The target was the mRNA interferase MazF3 from Actinomycetes.

Target sequence: MREVCLARLDKTRPVVILTRAAAREAMTKVTVAPITSTVKGLSSEVPVGPAEGLDHACAISLDNVLTIPSSRLGRTLGLLSPAQEKALARAIVLAYDWSEWDPLDLGRVSSRDRIG

Starting minibinder sequence: SLFKVDLKKVKKVVKELGFKPDDDSNSFQYEKDKLAFALFFKYKNGEPLDYFELFIFDEDEDKVKAAARILVDDYKSEDELLKAIKEEIKKLLQ

Computed backbone of the complex, before any changes:
Amino acid sequence: MREVCLARLDKTRPVVILTRAAAREAMTKVTVAPITSTVKGLSSEVPVGPAEGLDHACAISLDNVLTIPSSRLGRTLGLLSPAQEKALARAIVLAYDWSEWDPLDLGRVSSRDRIG
Amino acid sequence: SLFKVDLKKVKKVVKELGFKPDDDSNSFQYEKDKLAFALFFKYKNGEPLDYFELFIFDEDEDKVKAAARILVDDYKSEDELLKAIKEEIKKLLQ
Repeated sequence: MREVCLARLDKTRPVVILTRAAAREAMTKVTVAPITSTVKGLSSEVPVGPAEGLDHACAISLDNVLTIPSSRLGRTLGLLSPAQEKALARAIVLAYDWSEWDPLDLGRVSSRDRIG
Repeated sequence: SLFKVDLKKVKKVVKELGFKPDDDSNSFQYEKDKLAFALFFKYKNGEPLDYFELFIFDEDEDKVKAAARILVDDYKSEDELLKAIKEEIKKLLQ
């Protein structure tokens, strides 16, 4: 499960780590999505809150991802749930307008494979 | 722990030391020269955990440099906990 942690951006803010764990040991930078209490209700947002170590309801913003030096990461606050991991994948697809495309041409998802 | 922590009192101590609440997190922020300090009120499932964490960012080194953890279970009373929080922050601000 992905980590939610503090990071130094313009000030110290909570983030979720997007860079896959296998790549992090080989890289000096990490891509993160900021967590904001200013929730806009966008499909590119993922709800997070006290279960992930925050004191109130917030959202991960996939419209504002950034890459920072790994040295700017603070301690882990919590982990995403499996449901939040699924919502994150969907929010990424929507934030970058990939919902209409299959860049690998893997074919259609059958109706029996769709989970609401 | 031998007592329940009153977060209002902890927040008062932190504000008296010059920390300000951060709108986007459960932390209080303070900056001095090229150092930034964030005291974080750790939560799990909406409940405060039995500890507090202090994070320090050094702009010259571009990294999180030190963190202090203040464990509630180390103290016999709320007054001793509040005193310890105050002393730990003062030590790091020197």

All structures and binding effects described here were predicted by computation, and none is an experimental measurement.

Each variant was made from and compared with the template, the best design up to that point, initially the starting sequence. Substitution of binder Gln29 to Val was strongly disfavored by the calculation. Gln29, on the second strand, had only grazed target Thr12, and the variant could not be placed reliably on the target. So marginal a contact did not account for the loss.

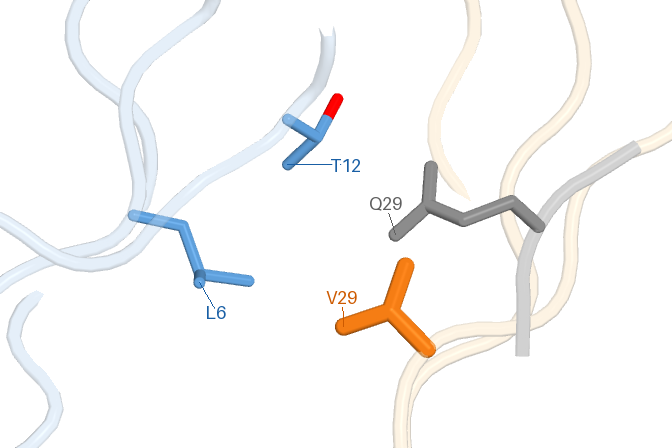
Gln29 to Val, overlaid on the template's pose near target Leu6 and Thr12, with the old side chain gray, the new one orange and target residues blue. In every panel, a dashed line is a polar contact in that particular model; only those that persist from model to model count as bonds in the text.

Changing Phe57 to Gln made the modelled interaction much weaker. The ring, on the fourth strand, had packed against target Arg8 and Arg72, whereas the variant had no dependable binding geometry. An aromatic face probably suited these long, flat-tipped side chains better than a flexible amide.

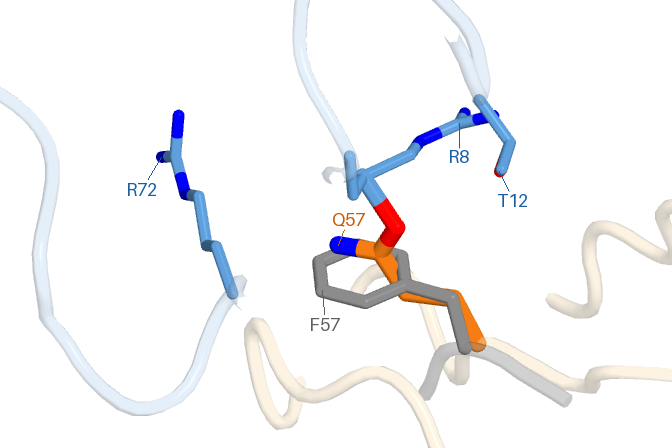
Phe57 to Gln, with target Arg8, Thr12 and Arg72.

The Asp24 to Ala variant scored below the template. This loop aspartate had formed a salt bridge with target Arg13, which a methyl group cannot do, and the variant's placement was uncertain.

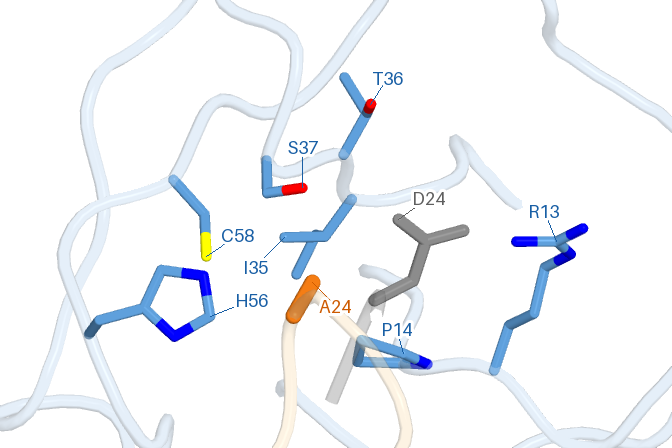
Asp24 to Ala, near target Arg13, Thr36 and Ser37.

With Asp24 changed to Arg, the binder was predicted to bind far more weakly, again without a reliable pose. The substitution removed the partner of target Arg13 and probably added repulsion. Both results at this position suggested a need for negative charge.

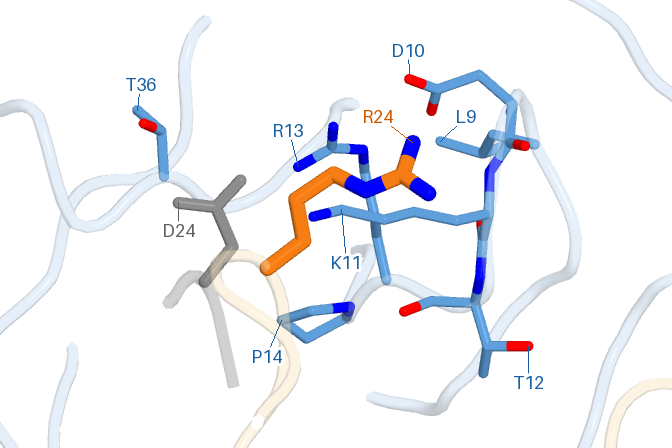
Asp24 to Arg, overlaid on the template's pose near target Lys11, Arg13 and Thr36.

Substitution of Asp23 to Ser left the prediction essentially unchanged and was not adopted. This loop residue hydrogen-bonded to target Ser37 through its own backbone, as serine also did, so the carboxylate appeared dispensable. Elsewhere, binder Asp24 gained a hydrogen bond to target Thr36, while binder Phe40 and Lys42 lost contact with target Leu77.

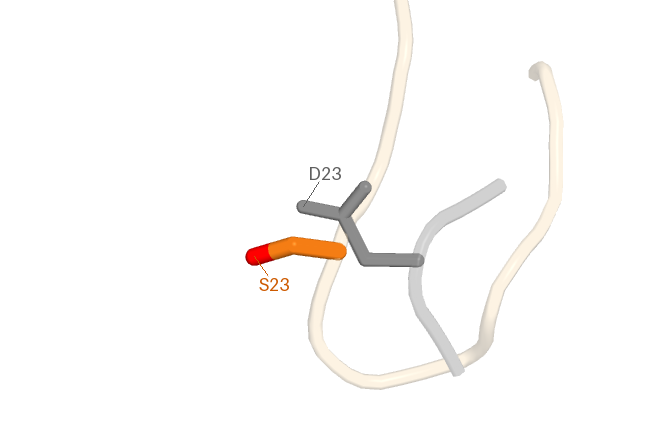
Asp23 to Ser, with no target residue near enough to be drawn.

Ser25 to Thr, in the same loop, was favored by the calculation and gave a new template. Serine had rested on target Pro14, whereas threonine packed against Arg13. Binder Asp24 and Asn26 gained hydrogen bonds to target Thr36 and Asp55, respectively, although binder Phe40 and Lys42 lost contact with target Leu77. The added methyl group may have helped seat the loop.

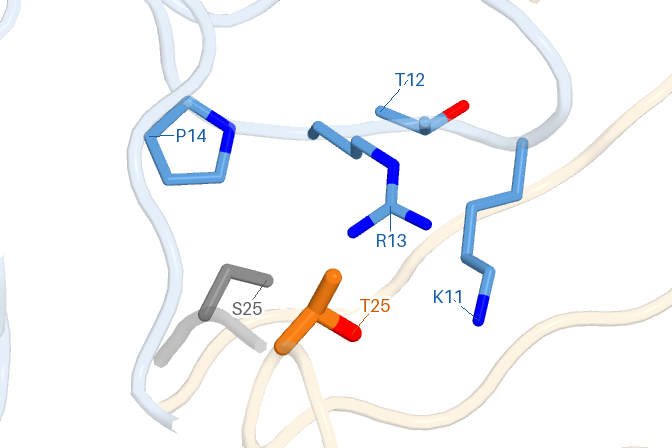
Ser25 to Thr, beside the target stretch from Lys11 to Pro14.

When Lys42 was changed to Leu, the modelled interaction became stronger, and the substitution was carried forward. In the template, this third-strand lysine had only brushed target Gly53, Leu54 and Asp55. Leucine packed on target Leu77, while the neighboring binder Tyr43 gained packing on target Pro50 and Leu54 and a backbone hydrogen bond with Gly53. A nonpolar side chain plausibly fitted this leucine-bearing surface better than a charged one.

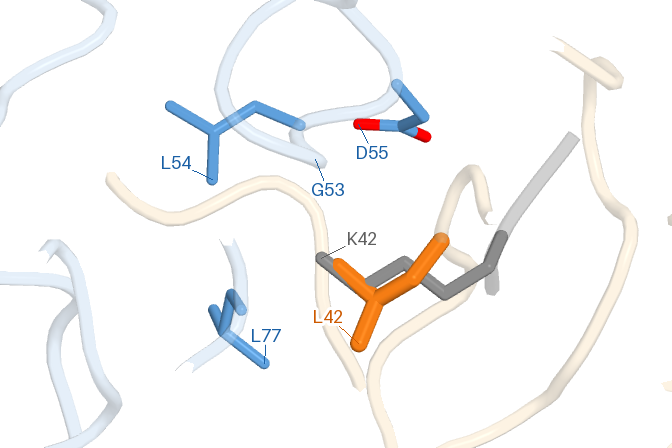
Lys42 to Leu, with target Gly53, Leu54, Asp55 and Leu77.

A variant combining Glu31 to Asn with Ala36 to Ile scored far below the template. Glu31, on the second strand, had formed a salt bridge with target Arg8, but asparagine held no lasting contact. On the third strand, isoleucine packed on Arg8 as alanine had. The lost charge pair was a likely cause, though the two substitutions were not tested apart.

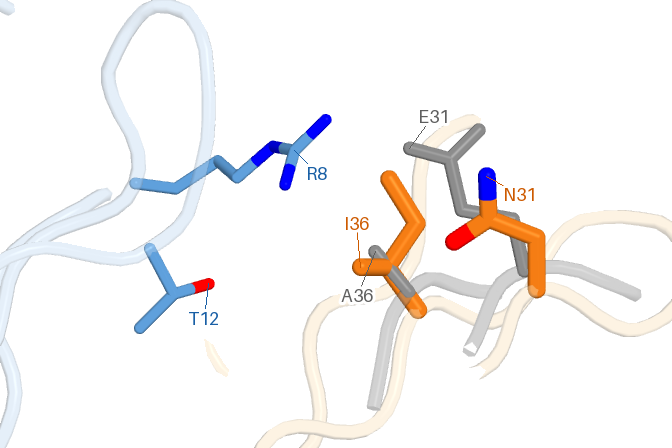
Glu31 to Asn and Ala36 to Ile, with target Arg8 and Thr12.

Together, Phe41 to Tyr and Ala67 to Glu were predicted to tighten binding, and both entered the template. Phe41, on the third strand, had scarcely reached target Asp55, whereas tyrosine packed against it and hydrogen-bonded to it. Ala67, on the fifth strand, had offered only a backbone hydrogen bond to target Arg75. Glutamate kept that bond, packed on Gly74 and Arg75, and added a salt bridge to Arg75 and a hydrogen bond to its backbone. Each substitution supplied a complementary partner for a charged target residue, so either or both could have produced the gain.

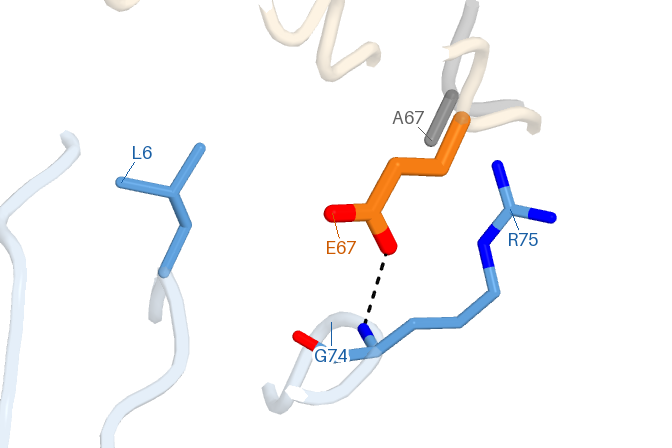
Ala67 to Glu, with target Leu6, Gly74 and Arg75.

The calculation heavily disfavored Phe40 to Arg. From the third strand, the phenylalanine had covered a hydrophobic patch made of target Leu6, Pro14, Leu54 and Leu77. Arginine retained only the Leu6 contact, presumably because its charged tip was poorly suited to burial there.

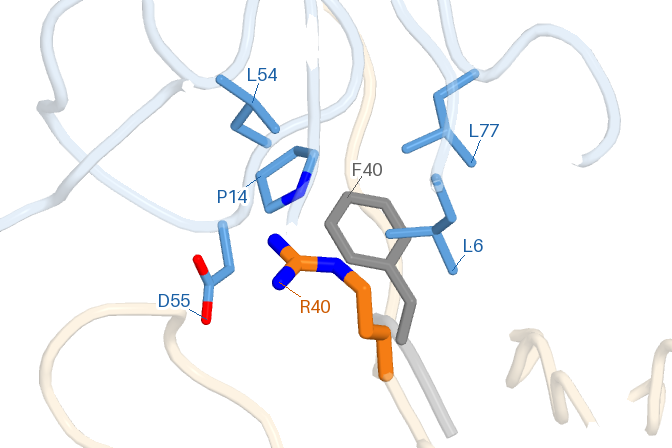
Phe40 to Arg, with target Leu6, Pro14, Leu54, Asp55 and Leu77.

Pairing Asp23 to His with Glu59 to Asp weakened the modelled interaction. Histidine kept the backbone hydrogen bond that Asp23 by then made to target His56, but not its packing on that residue. In another loop, the shorter Asp59 preserved the salt bridge to target Arg8. Binder Gly46 lost its backbone bond to target Pro50, and binder Val64 no longer packed on target Arg72. These modest changes did not single out either substitution.

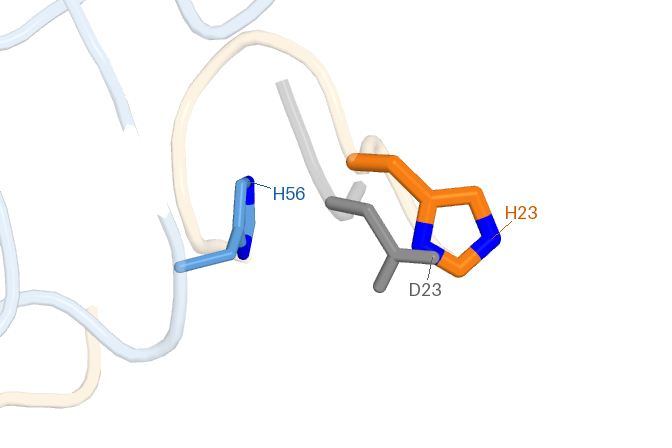
Asp23 to His, with target His56.

The variant carrying Asp24 to Gly and Ala36 to Gln was predicted to bind much more weakly. In this template, Asp24 formed salt bridges with target Lys11 and Arg13 and hydrogen bonds with Thr36 and Ser37. Glycine gave up all of these, lying only loosely against Ser37 and His56. Gln36 still packed on target Arg8 and added a hydrogen bond to it. Loss of the aspartate was the likelier cause, given the earlier single substitutions, although a cost from Gln36 could not be excluded.

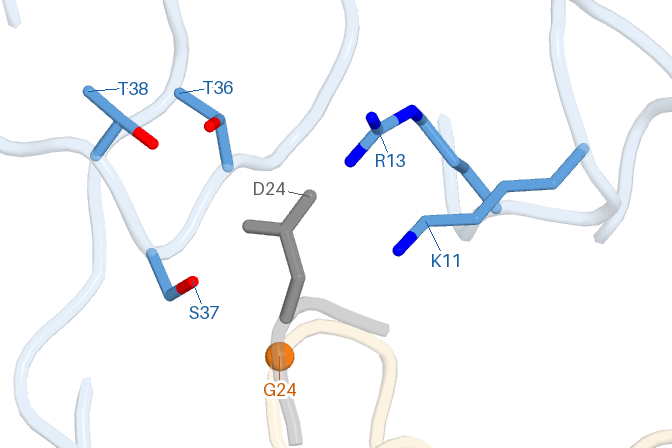
Asp24 to Gly, with target Lys11, Arg13, Thr36, Ser37 and Thr38.

Introducing Glu31 to Asp along with Asp62 to Thr gave a variant that scored well below the template and lacked a trustworthy pose. Glu31 had paired with target Arg8, while Asp62, on the fifth strand, had made a salt bridge to target Arg72 and a backbone hydrogen bond to Ser71. One substitution shortened an acidic side chain and the other removed a charge, so either might have disrupted an arginine pairing.

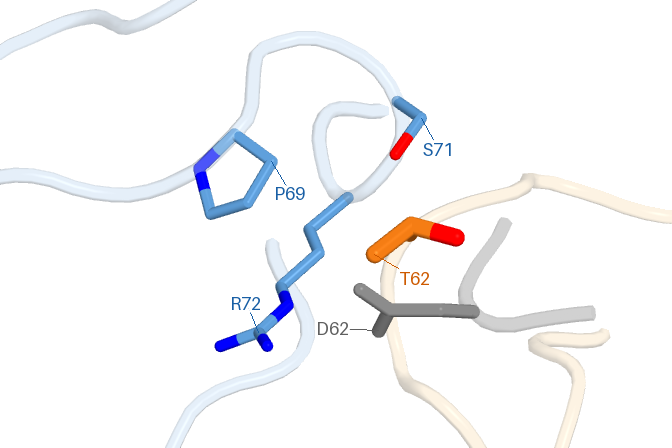
Asp62 to Thr, overlaid on the template's pose near target Pro69, Ser71 and Arg72.

Lys63 to Gln made no appreciable difference to the calculation, and the template was retained. The fifth-strand lysine had packed on target Ser71, which glutamine barely reached. That contact apparently contributed little.

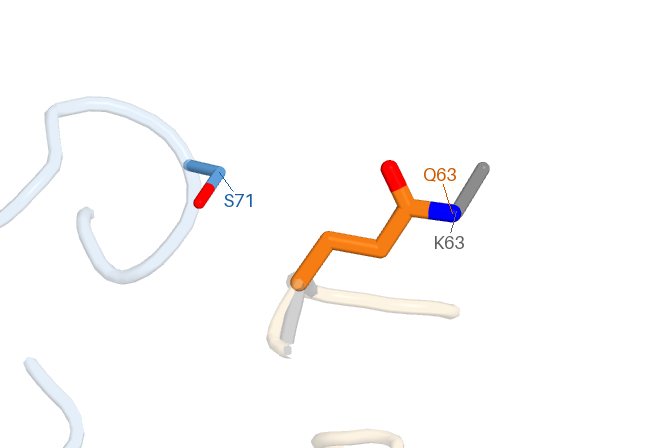
Lys63 to Gln, with target Ser71.

The Thr25 to Tyr variant scored about level with the template and was not kept. Tyrosine maintained the packing on target Lys11 and Arg13, extended it to Pro14, and hydrogen-bonded to Arg13 and the Ile35 backbone. However, binder Asp24 lost its bonds to target Thr36 and the Ser37 backbone, which may have offset the new contacts.

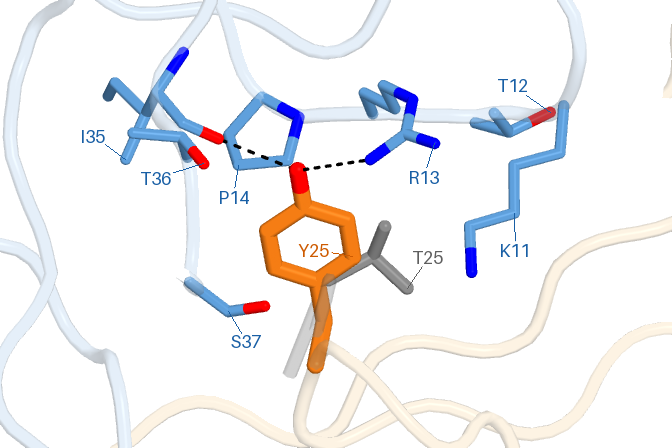
Thr25 to Tyr, with target Lys11 through Pro14 and Ile35 through Ser37.

Reversing a charge with Glu67 to Arg left the modelled interaction much weaker. Arginine still packed on target Gly74 and Arg75, but the salt bridge and hydrogen bonds to Arg75 gave way to a close approach of positive charges. This supported a preference for acid over base here, without showing how much glutamate had added relative to alanine.

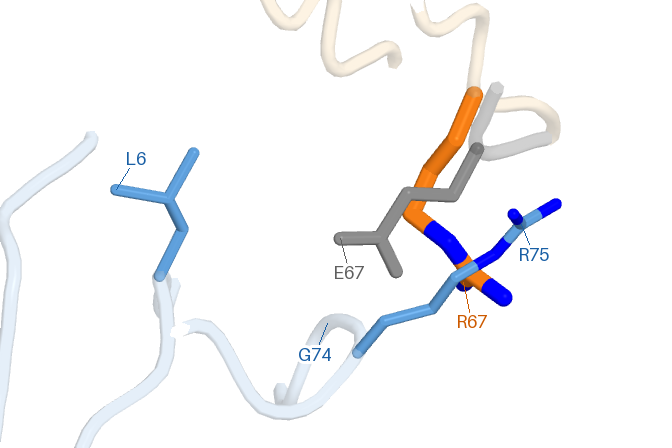
Glu67 to Arg, with target Leu6, Gly74 and Arg75.

The best design overall carried Ser25 to Thr, Phe41 to Tyr, Lys42 to Leu and Ala67 to Glu. It was predicted to bind far more tightly than the starting design, and its interface was modelled with confidence.

Final sequence: SLFKVDLKKVKKVVKELGFKPDDDTNSFQYEKDKLAFALFYLYKNGEPLDYFELFIFDEDEDKVKAEARILVDDYKSEDELLKAIKEEIKKLLQ

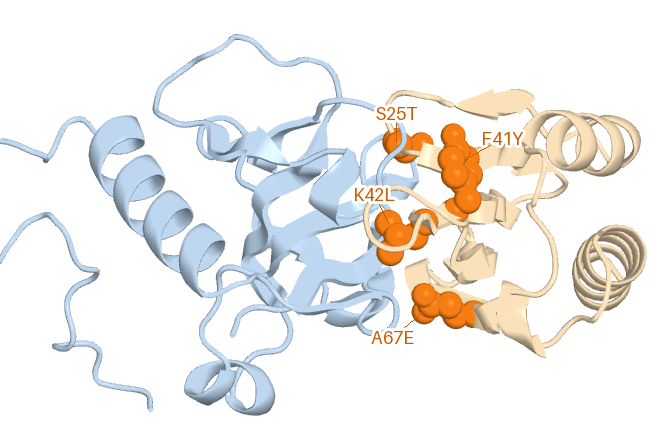
The final complex, with the target pale blue, the binder pale orange and side chains that differ from the start shown as orange spheres.

Overall, the predictions favored acidic binder residues facing the target's basic side chains. The best-supported were Asp24, against target Lys11 and Arg13, and Glu67, against Arg75. Binder Glu31 and Asp62, facing target Arg8 and Arg72, fitted the same pattern but were changed only in double variants. Binder Asp22, Glu53 and Glu59 made further salt bridges in the final model.

The calculation also favored aromatic packing by binder Phe40 on the target patch of Leu6, Pro14, Leu54 and Leu77, and by binder Phe57 on target Arg8 and Arg72. Leucine was preferred to lysine at binder position 42, where it lay against target Gly53 in the final model, and threonine or tyrosine suited position 25. Binder Tyr41 provided a hydrogen bond to target Asp55, though its benefit was never isolated. Positions 23 and 63 tolerated serine and glutamine, respectively.

The changes to avoid, according to the predictions, were positive charge at binder position 24 or 67, loss of the Asp24 carboxylate, polar or charged replacements for Phe40 or Phe57, and valine in place of Gln29.